Client: The target is an MGMT family protein from the Cyanobacteriota/Melainabacteria group: MTLPAKVKKSKNLSPFEHVYEIVRKIPRGKVCTYGEISRRMNKRLSAAAVGWAMNALGNEKTVSKYNSDNVPWHRVINSKGKLSTHHESAELGDDGRPFKLQRVLLEKEGVRFGRDESIDLNEFLWTE

The starting binder is a nanobody: QVQLVESGGGLVQAGDSLRLSCAASGRTYSNMTMGWFRQAPGKERERVASIIWVVGKTDYADSVKGRFTISRDNAKRTLYLQMNTLKPEDTAVYYCAAKLVFSGTYWGQGTQVTVSS

Where does it sit?

Consultant: The site spans target helix residues, including M54, N55, L57, W73, V104 and K108, and loop residues such as E60, N67 to D69 and L92. Both chains are numbered sequentially, without an antibody scheme. All structures and binding effects here are computed, not measured. Each candidate is compared with the reference, the best design so far.

Client: What about S30→R + A97→P + F102→N? In CDR1, S30 hydrogen-bonds to target D69. In CDR3, A97 grazes target L92, and F102 rests against target M54, N55, L57 and W73.

Consultant: Predicted affinity falls sharply, and no reliable pose emerges. Losing an aromatic ring from a largely hydrophobic patch could be responsible, but so could the other edits.

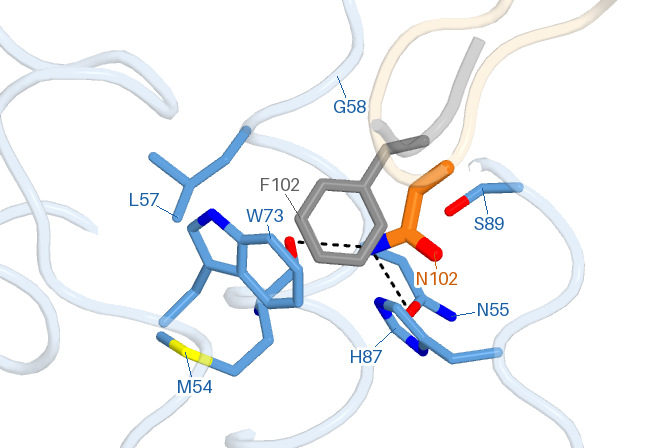
F102→N near target M54, N55, L57 and W73, with the old side chain gray, the new one orange and target residues blue. Each close-up shows one of several predicted models, with close polar atoms joined by dashes; the text follows the consensus of the predictions, so the two can differ.

Client: And N31→D + I52→M + F102→R? N31 in CDR1 bonds to the backbone of target S68, I52 in CDR2 meets target V104, and F102 covers the patch around target W73.

Consultant: This is predicted to destabilize the complex severely. The placement is uncertain, though a charged arginine plausibly suits that patch poorly.

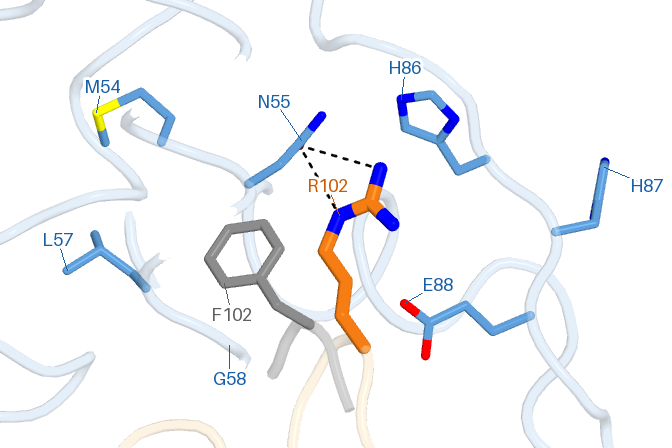
F102→R beside target M54, N55 and L57.

Client: Next is K57→N, at a CDR2 lysine with no steady target contact.

Consultant: It is predicted to be harmless. The asparagine brushes target V104, and binder S103 gains a hydrogen bond to target E60. The lysine apparently contributes little here.

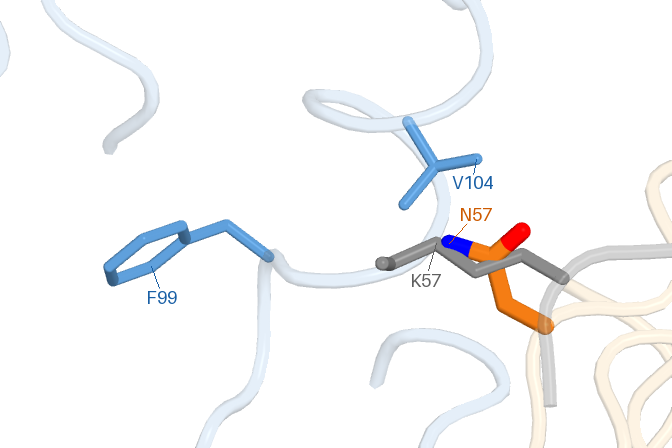
K57→N with target F99 and V104.

Client: What does Y29→Q do? This CDR1 tyrosine lies against target N67 and D69.

Consultant: Predicted affinity holds level. The glutamine hydrogen-bonds to target S68 and a few CDR3 contacts appear, while binder S30 loses a bond to target D69. The gains and losses may cancel.

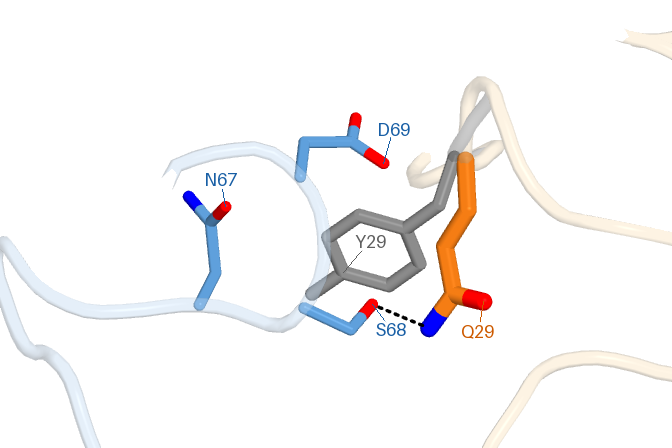
Y29→Q with target N67, S68 and D69.

Client: Consider K99→S + V101→F + F102→M, all in CDR3. K99 touches target L92, V101 touches target W73, and F102 fills the adjoining patch.

Consultant: The set is predicted to be harmful. The pose shifts: S99 keeps target L92, F101 spreads across target L57, G58, S68, W73 and H87, and M102 meets target N55 and H86. Binder D59 also approaches target D94, a like charge. Moving the ring one position seems no substitute for the original fit.

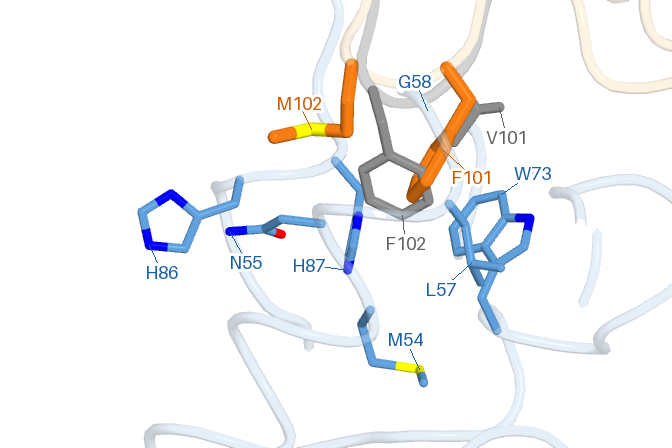
V101→F + F102→M among target M54, N55, L57, W73 and H87.

Client: How about Y29→E + V54→T + F102→P? Y29 contacts target N67 and D69, V54 in CDR2 skims target L105, and F102 sits by target W73.

Consultant: Predicted affinity drops steeply, with no dependable pose. Proline removes the ring and constrains the loop, and glutamate could repel target D69; either might matter.

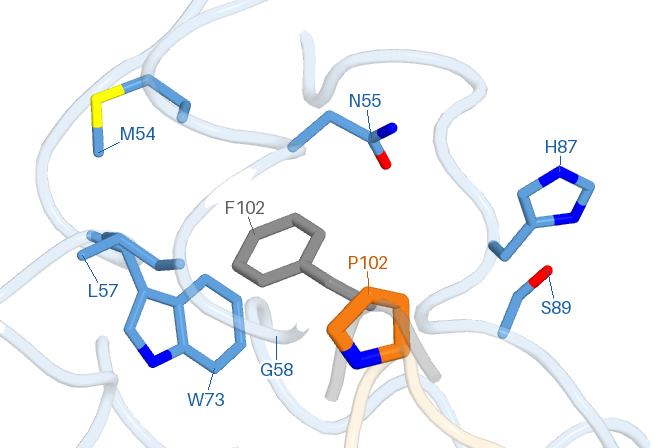
F102→P near target M54, N55, L57 and W73.

Client: And V54→A + V101→A + F102→L? V54 is just within reach of target L105, while V101 and F102 share target W73.

Consultant: Together they are predicted to destabilize the complex. The pose is unresolved, but every side chain shrinks, so lost hydrophobic packing is a reasonable guess.

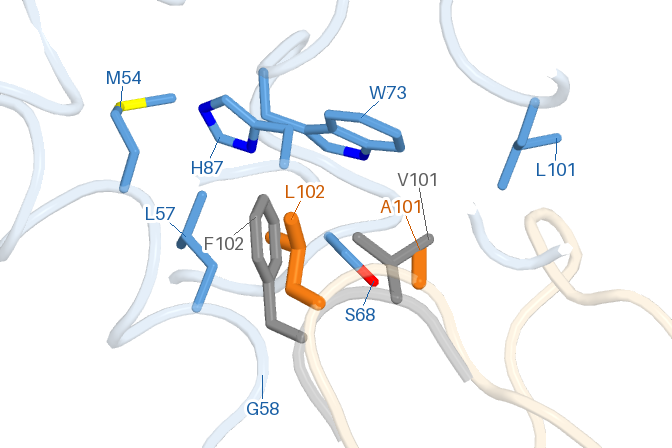
V101→A + F102→L near target M54, L57 and W73.

Client: What of S30→N + K99→N + F102→N? The originals contact target D69, L92 and the W73 patch, respectively.

Consultant: They are predicted to be very harmful, leaving no trustworthy pose. Short, polar asparagines probably replace nonpolar packing poorly, though no single edit can be blamed.

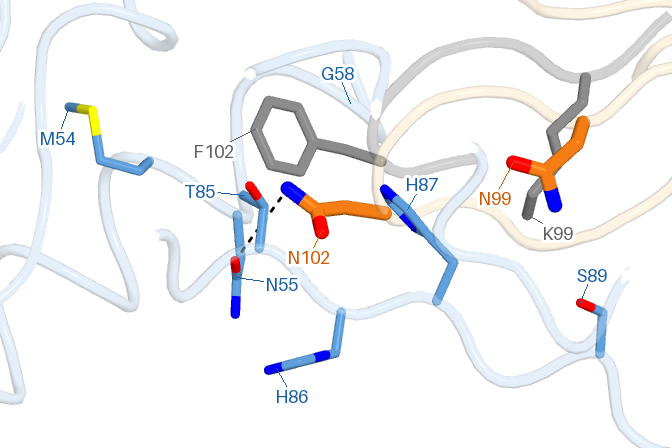
K99→N + F102→N near target M54, N55, H86 and H87.

Client: Take V54→I + A98→L + Y106→V. V54 grazes target L105; in CDR3, A98 grazes target L92 and Y106 hydrogen-bonds to target E60.

Consultant: Predicted affinity is essentially unchanged. I54 lightly touches target L105 and K108, while L98 and V106 make no lasting contact. The tyrosine's bond looks dispensable, at least in this combination.

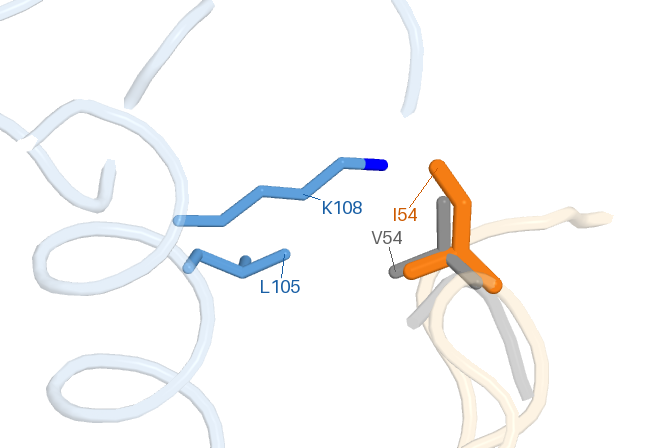
V54→I with target L105 and K108.

Client: What happens with T28→R + S50→Y + V101→L? T28 in CDR1 brushes target D69, S50 in CDR2 brushes target L92, and V101 leans on target W73.

Consultant: A large fall in affinity is predicted, and the binder has no clear placement. All the replacements are larger, which suggests crowding.

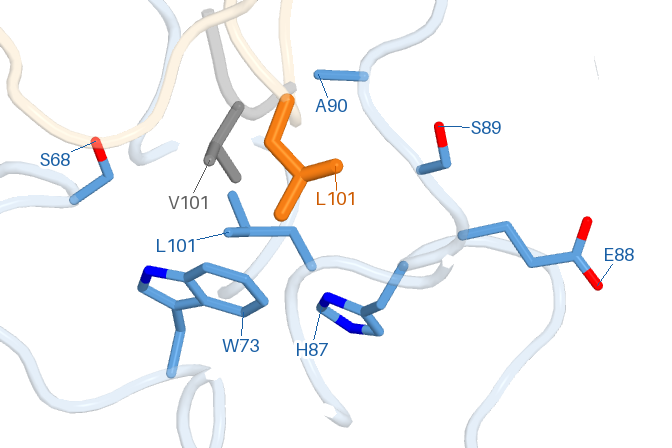
V101→L near target S68, W73 and H87.

Client: And Y29→F, removing the hydroxyl from the ring beside target N67 and D69?

Consultant: That is predicted to be neutral. F29 only skims target D69, while binder N31 picks up target W73 and binder V54 settles against target L105. As with glutamine, tyrosine appears replaceable.

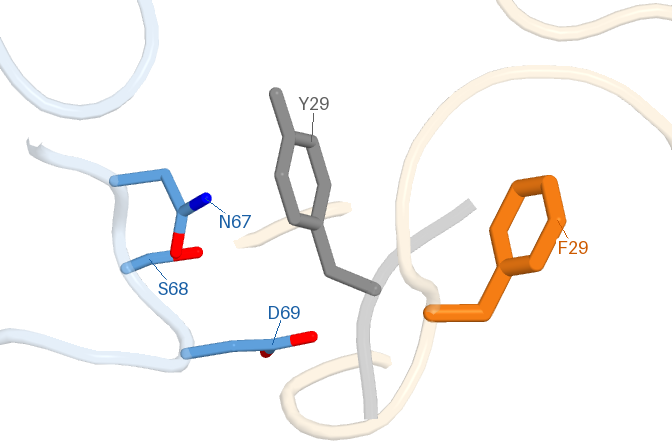
Y29→F with target N67, S68 and D69.

Client: How does Y29→L + S30→D + S50→T fare? Y29 lies on target N67 and D69, S30 bonds to D69, and S50 just reaches target L92.

Consultant: It is predicted to stabilize the complex and becomes the reference. L29 has no steady contact, D30 grazes target L101 and L105, and T50 packs against target L92. Binder R27 now forms a salt bridge with target D69, binder T28 also contacts D69, and binder V54 meets target K108. A rearranged CDR1 or threonine's extra methyl may help, but the credit cannot be divided.

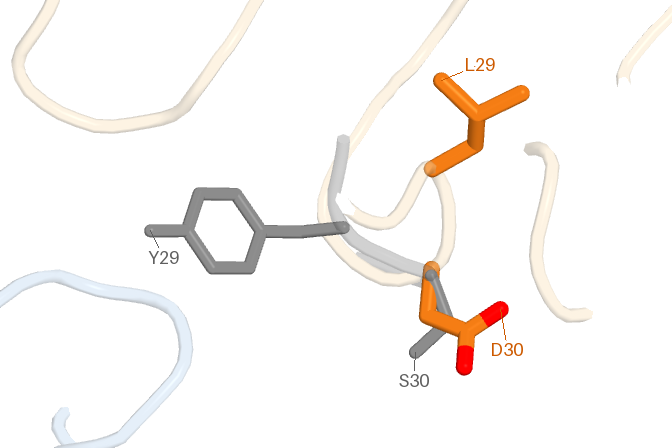
Y29→L + S30→D, with the old binder laid onto the new pose and no target residue close enough to draw.

Client: On that reference, what about F102→L alone? The ring contacts target M54, N55, L57 and W73.

Consultant: Predicted affinity falls a long way. Leucine keeps target L57 and W73 but loses M54 and N55, and binder R47 loses target G93. Hydrophobicity alone seems insufficient; the patch probably needs the broad, flat ring.

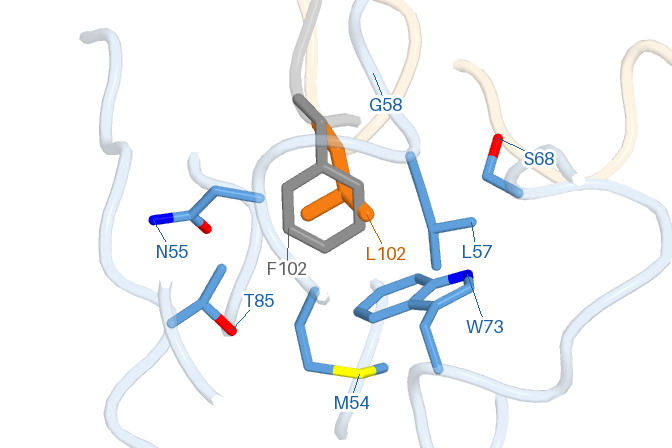
F102→L with target M54, N55, L57 and W73.

Client: And V101→F? The valine now touches target W73 and P98.

Consultant: It is predicted to be strongly harmful, with no credible pose. A second ring beside binder F102 may simply not fit.

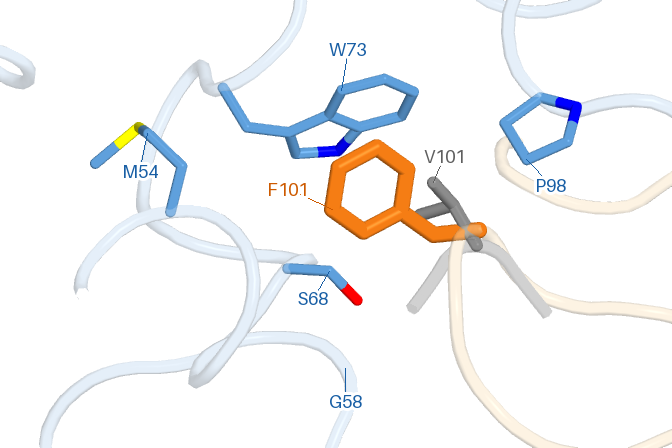
V101→F near target S68, W73 and P98.

Client: What about M32→W + V55→Y + V101→W? M32 in CDR1 grazes target L101, V55 in CDR2 contacts target V104 and K108, and V101 contacts target W73 and P98.

Consultant: These are predicted to destabilize the complex greatly. No pose is convincing, and the added aromatic bulk may prevent close approach.

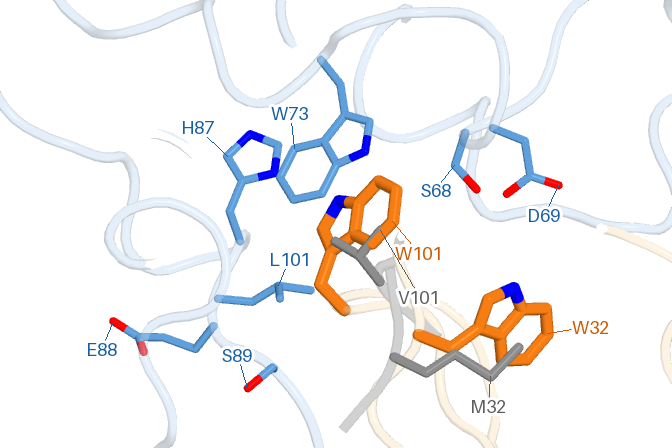
M32→W + V101→W near target D69, W73 and L101.

Client: Then T28→D, where the threonine rests against target D69?

Consultant: Predicted affinity rises, so this edit joins the reference. D28 stays against target D69 and adds a hydrogen bond through its own backbone. It also brings two negative charges together, so the contacts do not fully explain the gain. Perhaps aspartate favors a loop shape that presents that backbone.

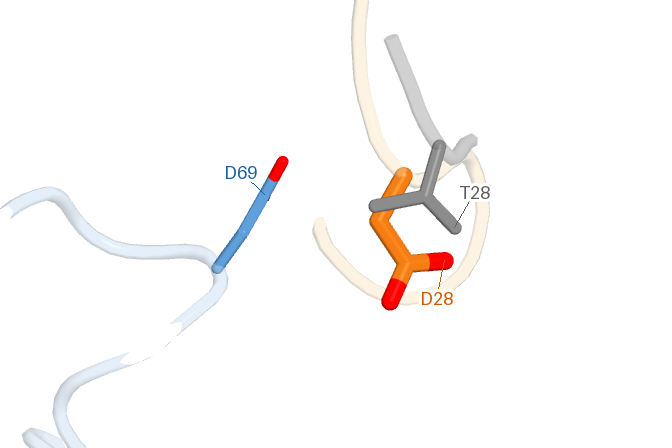
T28→D beside target D69.

Client: And V55→I + V101→T + F102→L? V55 meets target V104 and K108, V101 meets target W73, and F102 spans the neighboring patch.

Consultant: The combination is predicted to be very harmful, and its pose is undetermined. F102→L was costly alone and could account for it, so the other edits are hard to judge.

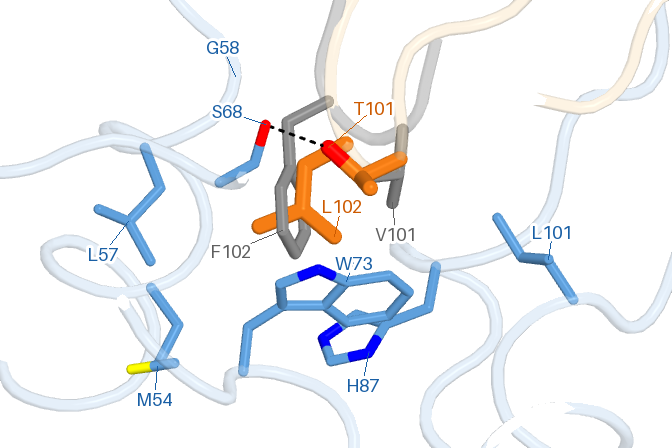
V101→T + F102→L near target M54, L57 and W73.

Client: What does V101→I do to the position against target W73?

Consultant: Predicted affinity falls markedly. Isoleucine touches target W73 and H87, and binder N31 gains a bond to W73, but binder T33 loses its backbone-directed bond to target D95 and its packing against D95 and G96. Even one extra carbon seems to disturb the seating.

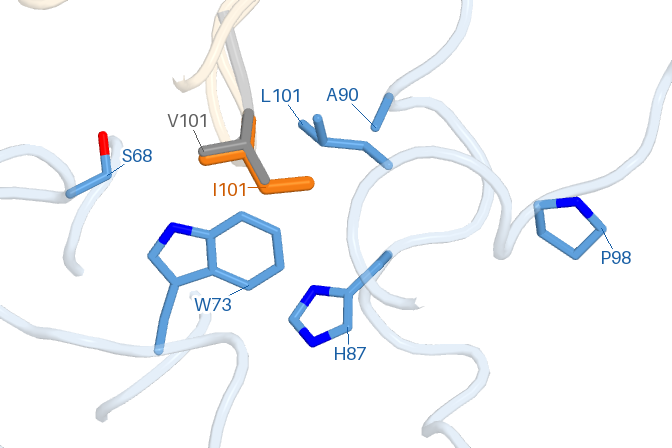
V101→I with target W73, H87 and P98.

Client: Which design comes out best?

Consultant: The one carrying T28→D + Y29→L + S30→D + S50→T. Its predicted affinity is far above the start's, though the modelled interface is only moderately confident. Its sequence is: QVQLVESGGGLVQAGDSLRLSCAASGRDLDNMTMGWFRQAPGKERERVATIIWVVGKTDYADSVKGRFTISRDNAKRTLYLQMNTLKPEDTAVYYCAAKLVFSGTYWGQGTQVTVSS

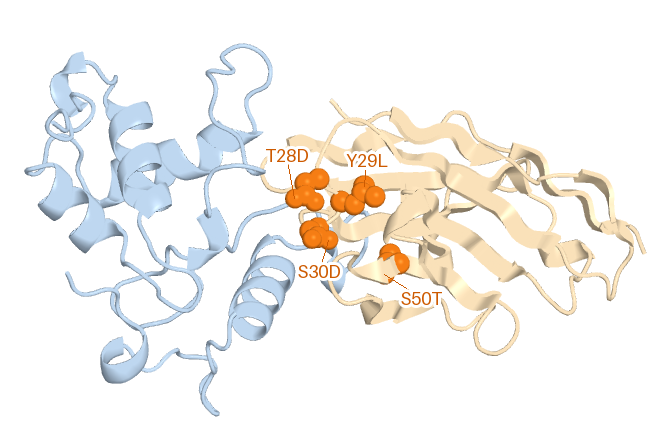
The final complex, with the target pale blue, the binder pale orange and side chains that differ from the start as orange spheres.

Client: So what does this target want from a binder?

Consultant: The predictions favor phenylalanine at binder 102, against target M54, N55, L57 and W73, with a compact valine at 101 beside it. In CDR1 they favor R27 paired with target D69 and aspartate at 28 bonding to it through the backbone; position 29 needs no ring.

The model also places binder T33, F37, R47, T50 and K99 around target L92, and hydrophobic I52 and V55 against target V104. Binder K57 and K99 form salt bridges with target D95 and E88. These supporting contacts are less well tested, and K57 is replaceable in the starting design.

Above all, the predictions argue against replacing F102, even with leucine, enlarging V101, or adding several bulky side chains to the interface at once.